Designing an antibody against a GntR family regulator

The target is a DNA-binding GntR family transcriptional regulator from Actinomycetota.

Target sequence: MPATPIYQQIMADIRTKIANGDLKPGDKLPSISELTVAYNCSAEPVKMAIRMLNTLGELQGHQGRGVYVPTGSAPRSRPQAM

Starting antibody Fv, numbered sequentially along each chain: VH: EVKLLESGPGLVQPSQTLSLTCTVSGFSLETHGVSWVRQPPGKGLEWIAAIFIGGNKSYNSALKSRLSINRDTSKSQVFLKMNSLQTEDTAIYFCTRAFFAPSIDYWGPGTMVTVSS VL: DIQMTQSPPSLSASLGDKVTITCQASQDIDDRLAWYQQKPGKAPRQLIRYADELSLGTPSRFSGSGSGRDFSFSISNVASEDIASYYCLQYHHLSTFGAGTKLEIK

All structures and outcomes here are computed rather than measured, with each effect judged by comparing predicted interfaces.

1. What do light-chain R49N in the framework and Y50W in CDR-L2 do? The mutant underperforms in silico against the reference, the best design so far, which is initially the starting antibody. Light-chain R49 had a salt bridge with target D27 and a hydrogen bond to the target's D22 backbone, while light-chain Y50 bonded to its K28 backbone. The mutant cannot be placed reliably, so what becomes of these bonds is unknown.

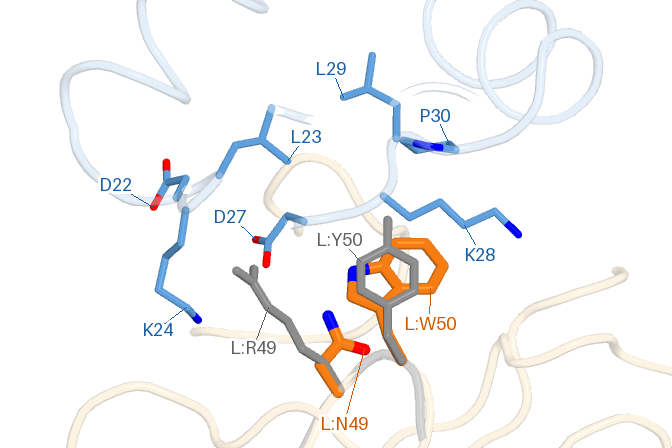
Light-chain R49N and Y50W are overlaid on the earlier pose near target D22, D27 and K28, with old side chains gray, new ones orange and target residues blue. Throughout, dashed lines are the polar contacts of just the one model drawn; the text follows the consensus of the predictions, so the two can differ.

2. How do heavy-chain G54S in CDR-H2 and light-chain D31N in CDR-L1 fare? Predicted binding is reduced. The heavy-chain G54 backbone had hydrogen bonds with target A38 and N40, whereas light-chain D31 only grazed target K28. Glycine may allow a backbone shape that serine resists, but the new pose is uncertain and neither change is isolated.

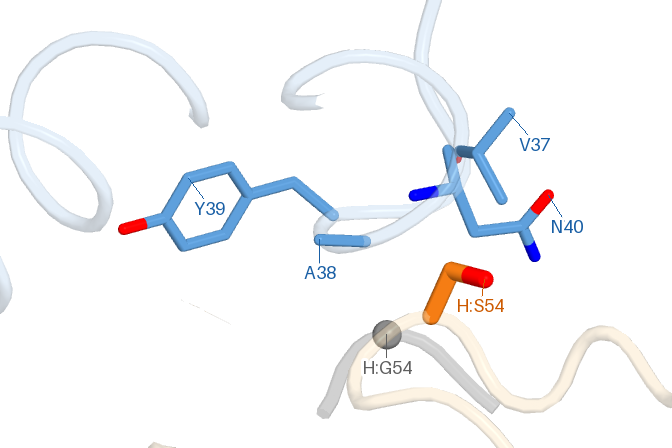
Heavy-chain G54S is overlaid on the earlier pose beside target A38, Y39 and N40.

3. What follows from heavy-chain N56T in CDR-H2 and A101W in CDR-H3? The pair brings a predicted gain and becomes the reference. Heavy-chain T56 keeps the hydrogen bond to the target's V37 backbone and rests against V37 instead of N40. Heavy-chain W101 reaches target E34 and V37, where alanine had no lasting contact. The larger ring may help by covering more of the helix, though either change could be responsible.

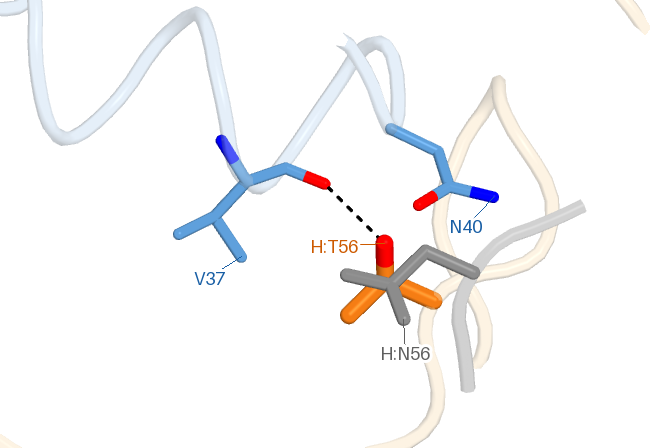
Heavy-chain N56T is shown with target V37 and N40.

4. What does heavy-chain G54K do alone? It underperforms in silico. No dependable pose emerges to show the fate of glycine's backbone bonds with target A38 and N40. A plausible inference is that this close approach leaves little room for a side chain.

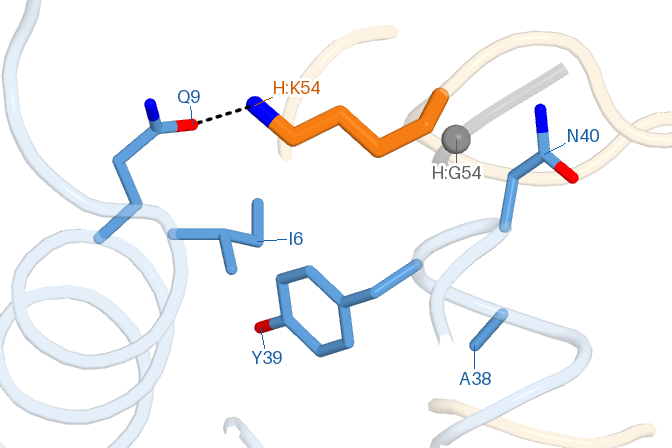
Heavy-chain G54K is shown near target Q9, A38, Y39 and N40.

5. What about heavy-chain T31G in CDR-H1 with the reversion T56N? Predicted binding is improved, and both changes carry forward. Heavy-chain G31 still bonds to target K17 through its backbone, which needs no side chain. Heavy-chain N56 keeps the bond to target V37 and again lies against N40, while heavy-chain G54 loses its bond to that asparagine. These contacts do not readily explain the gain.

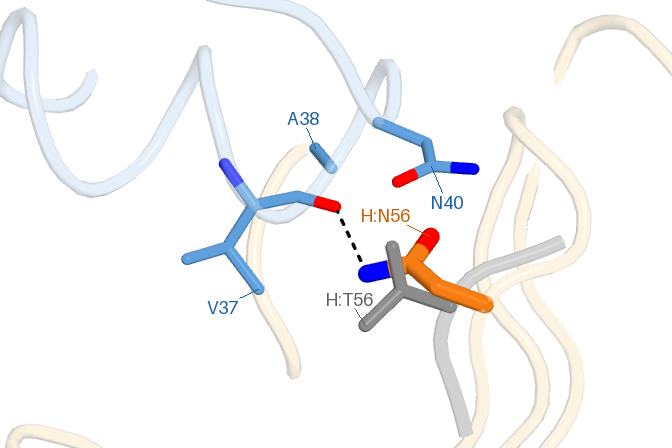
Heavy-chain T56N appears beside target V37, A38 and N40.

6. Does heavy-chain S58A in CDR-H2 make a difference? Predicted binding is essentially unchanged, so the reference keeps serine. Neither residue holds a contact with the target, suggesting that the hydroxyl matters little to the interface.

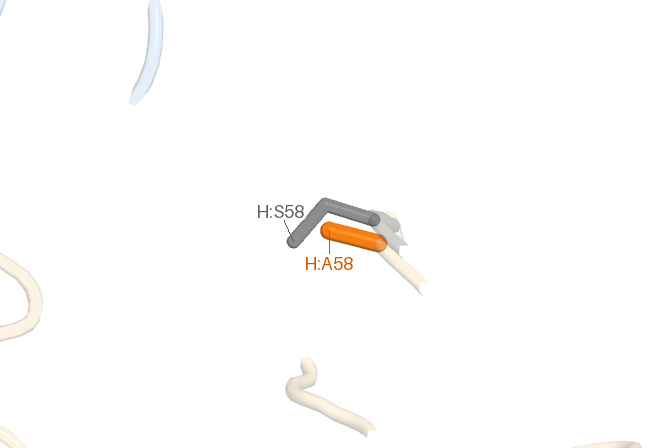
Heavy-chain S58A is shown with no target residue near enough to draw.

7. How do heavy-chain F99Y in CDR-H3 and light-chain R32K in CDR-L1 compare with the reference? They give a predicted loss. Heavy-chain F99 lay against target D22 and L23, but the more polar tyrosine keeps only D22. The shorter light-chain K32 lacks arginine's salt bridge to target E34, and light-chain D31 and Y50 lose their contacts with target K28. Either change could contribute.

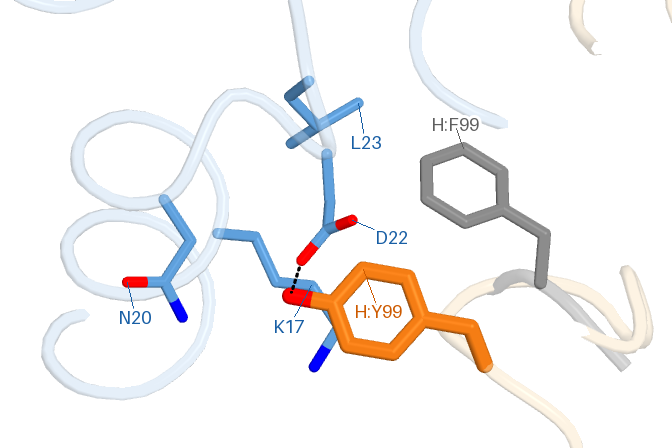
Heavy-chain F99Y is drawn with target K17, N20, D22 and L23.

8. What comes of heavy-chain F52L in CDR-H2 with A98N and I104L in CDR-H3? This mutant outperforms the reference in silico and replaces it. Heavy-chain L52 covers target V37 and A38 as phenylalanine did, so this small hydrophobic patch seems not to need a ring. The other two positions have no stable target contact before or after. Light-chain E53 takes over from Y50 in bonding to the target's K28 backbone, and the light-chain L54 backbone gains a bond to target K24. The loops may settle differently, but no single change can be credited.

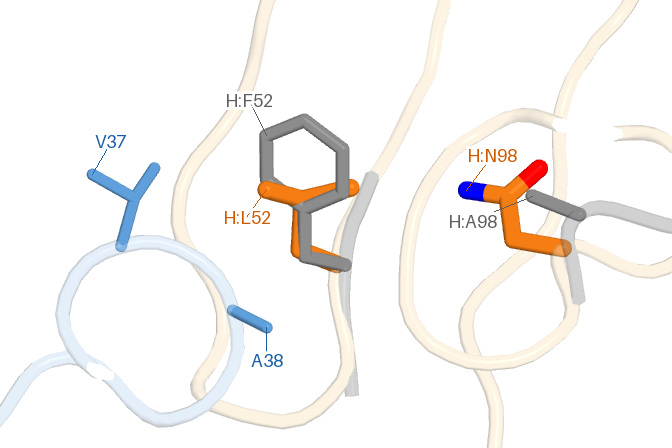
Heavy-chain F52L and A98N are shown with target V37 and A38.

9. What happens with heavy-chain R97E in CDR-H3? Predicted binding is sharply reduced. Arginine formed a salt bridge with target D22, whereas glutamate carries the same charge as that aspartate and finds no steady partner. The pose shifts: heavy-chain H32 and F99 lose contact with target K17, and F99 also leaves target D22. Although heavy-chain W101 now meets target K17 and P30, this evidently does not compensate, suggesting that the salt bridge anchors the loop.

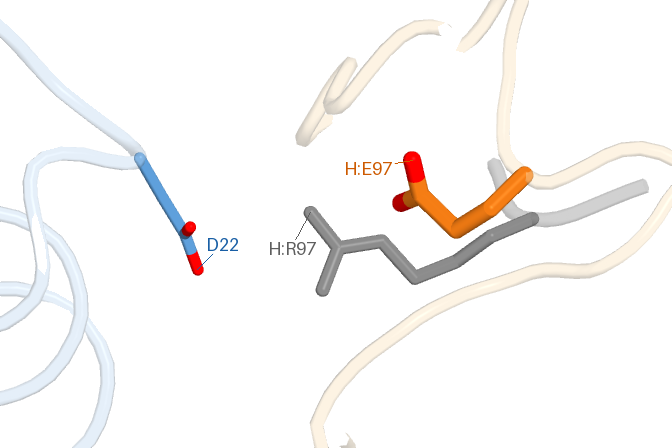
Heavy-chain R97E is shown with target D22.

10. How does the pairing of heavy-chain G54F and N56G perform? The result is a large predicted loss. Heavy-chain F54 reaches target Q9, I10 and Y39, but heavy-chain positions 53 and 54 both lose their backbone bonds to target A38. Heavy-chain G56 gives up the bond to target V37 and only brushes N40. New hydrophobic contact appears a poor substitute for this hydrogen-bond network.

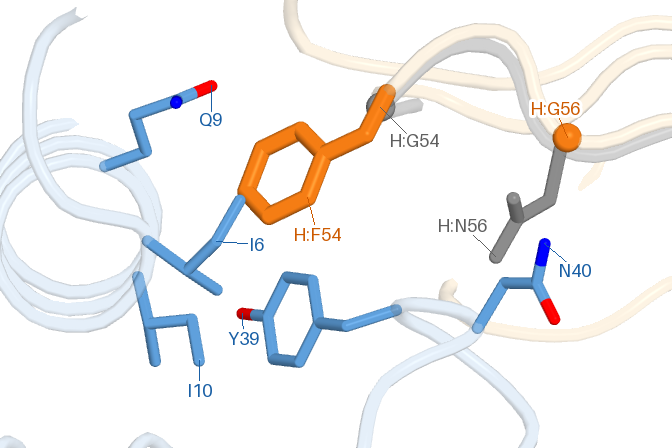
Heavy-chain G54F and N56G appear near target Q9, I10, Y39 and N40, with the old binder overlaid on the new pose.

11. What is the effect of the heavy-chain reversion W101A? It yields a predicted gain and enters the reference. Alanine gives up tryptophan's packing against target E34 and V37. Heavy-chain F100 also loses contact with target I14, as do light-chain D31 and Y50 with target K28. The contacts do not explain the improvement, but the bulky ring is dispensable in this background.

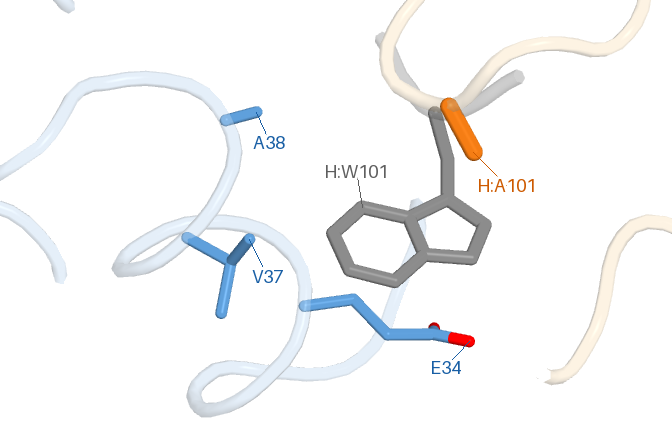
Heavy-chain W101A is drawn beside target E34, V37 and A38.

12. How does heavy-chain G54K behave in the current reference? It underperforms in silico by a wide margin. Lysine bonds to target Q9 and lies along Y39 and N40, yet the backbone bonds from heavy-chain positions 53 and 54 to target A38 disappear. Every mutant replacing this glycine has fared worse, consistent with a need for the two backbones to sit close together.

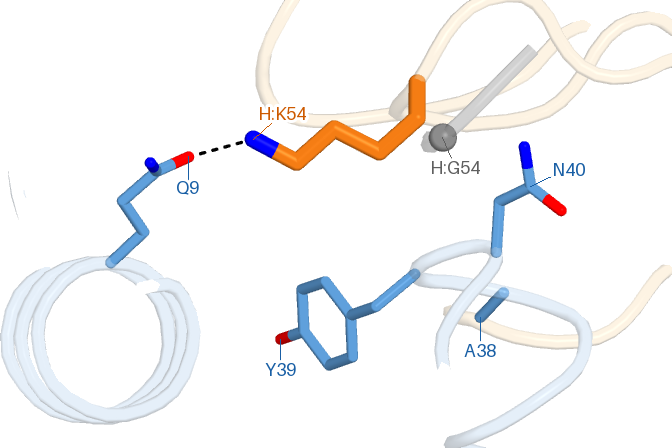
Heavy-chain G54K appears with target Q9, A38, Y39 and N40.

13. What do heavy-chain I53F and F99D do alongside light-chain R49K? Predicted binding is greatly reduced. Heavy-chain F53 still touches target A38 and Y39 but lacks the backbone bond. Heavy-chain D99 loses the ring's contacts with target K17, D22 and L23, perhaps partly through repulsion from D22. Light-chain K49 keeps neither arginine's bond to target D22 nor its bridge to D27, and remains near the target's positive K24. Any of these could matter.

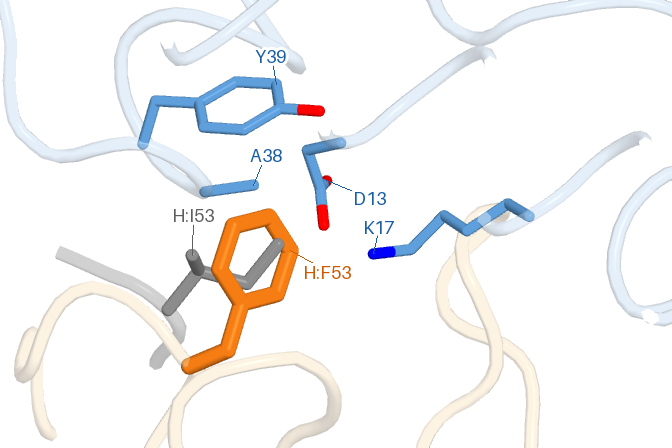
Heavy-chain I53F is shown among target D13, K17, A38 and Y39.

14. Where do heavy-chain L52F and F99Y lead? They produce a large predicted loss. Heavy-chain F52 covers target V37 and A38 just as leucine did. Heavy-chain Y99 stays against target D22 and L23 and adds a bond to the D22 backbone, but leaves K17. Such modest differences do not account for the size of the loss.

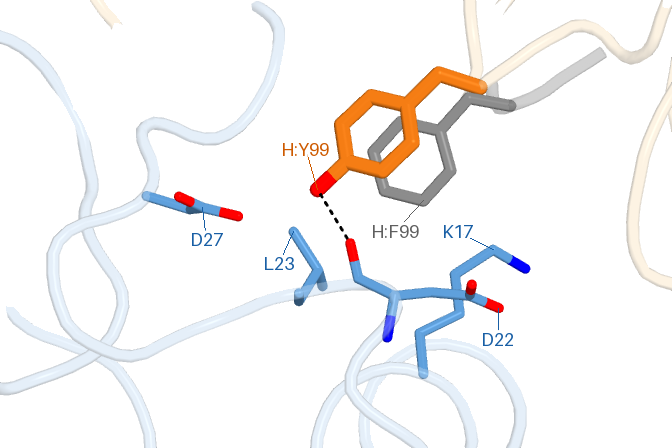
Heavy-chain F99Y appears with target K17, D22, L23 and D27.

15. What results from heavy-chain P102F in CDR-H3 with light-chain R32K? Predicted binding is about the same, and neither change is kept. Heavy-chain F102 touches target V37, where proline had no regular contact, and light-chain K32 preserves the salt bridge to target E34. Meanwhile heavy-chain F99 loses target K17 and D22, so gains and losses may cancel.

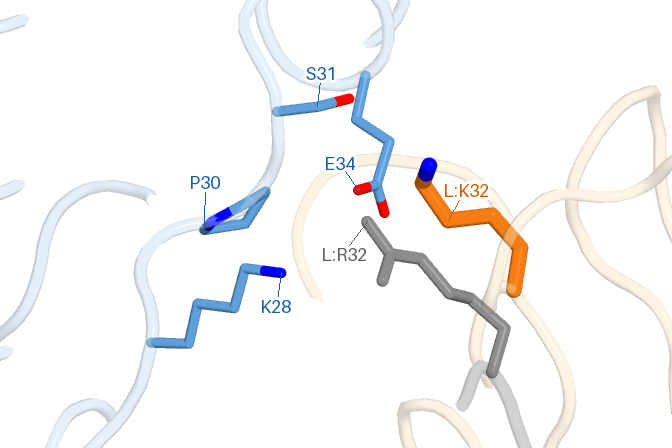
Light-chain R32K is drawn with target K28, P30, S31 and E34.

16. How does heavy-chain F99Y fare with light-chain R32K and the CDR-L3 change H93S? The mutant underperforms in silico. Heavy-chain Y99 retains target L23 but loses K17 and D22. Light-chain K32 still pairs with target E34, and light-chain position 93 has no persistent contact either way. Tyrosine is the likeliest cause, since every mutant carrying it fares worse, though it is never tested alone.

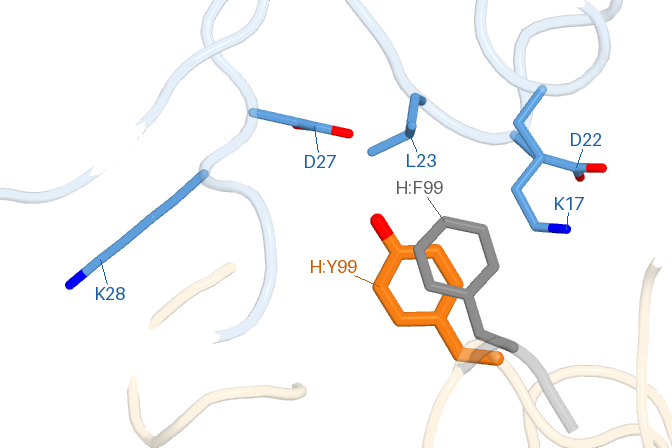
Heavy-chain F99Y is shown near target K17, D22, L23, D27 and K28.

17. What does heavy-chain I53P do with light-chain R32K? Predicted binding is reduced. Heavy-chain P53 still touches target A38 but loses the backbone bond to it and the contact with target Y39, while heavy-chain F100 leaves target L23. Light-chain K32 keeps the bridge to target E34, which also gains a bond from light-chain Y50. Proline's rigid backbone and missing amide hydrogen make it the more plausible cause.

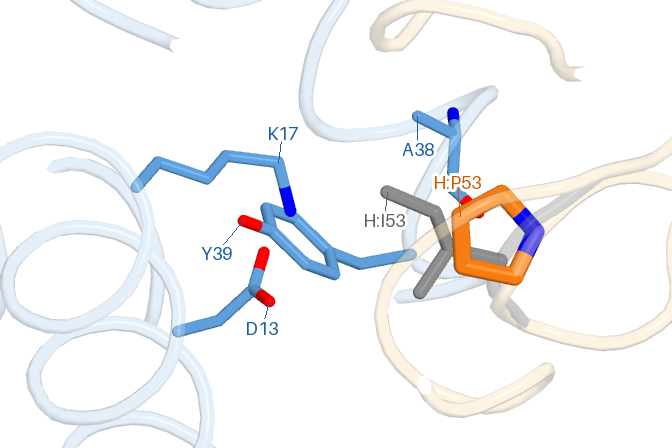
Heavy-chain I53P is drawn with target D13, K17, A38 and Y39.

The best design overall is mutant 11, which has a confidently modelled interface and far outperforms the starting antibody in silico. It carries heavy-chain T31G, F52L, A98N and I104L, with the light chain unchanged.

Final sequence: VH: EVKLLESGPGLVQPSQTLSLTCTVSGFSLEGHGVSWVRQPPGKGLEWIAAILIGGNKSYNSALKSRLSINRDTSKSQVFLKMNSLQTEDTAIYFCTRNFFAPSLDYWGPGTMVTVSS VL: DIQMTQSPPSLSASLGDKVTITCQASQDIDDRLAWYQQKPGKAPRQLIRYADELSLGTPSRFSGSGSGRDFSFSISNVASEDIASYYCLQYHHLSTFGAGTKLEIK

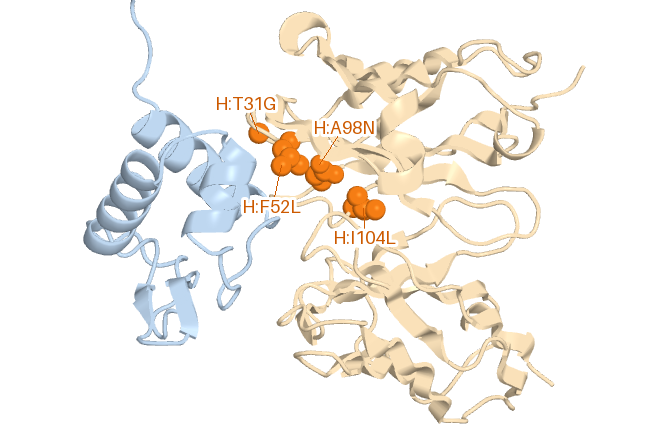
The final complex shows the target in pale blue and the binder in pale orange, with side chains that differ from the start as orange spheres.

Around target V37 to N40, the predictions favor a close backbone fit from CDR-H2: hydrophobic heavy-chain L52 and I53, glycine at 54 and hydrogen-bonding N56. Around target K17 and L23, they favor nonpolar aromatic rings at heavy-chain F99 and F100, the latter also reaching target P30, L35 and Y39. Heavy-chain G31 and H32 add contacts with target K17. Heavy-chain N98 and L104 accompany a gain, but their separate roles are unresolved.

Positive side chains meet the target's acidic residues: heavy-chain R97 pairs with target D22, light-chain R49 with target D27, and light-chain R32 with target E34, where lysine can sometimes keep the bridge. The predictions argue against a side chain at heavy-chain 54, proline at 53, negative charge at 97, tryptophan at 101 in the final background and, less certainly, polar replacements at 99. They favor preserving the backbone bonds and salt bridges over adding bulk for extra contact.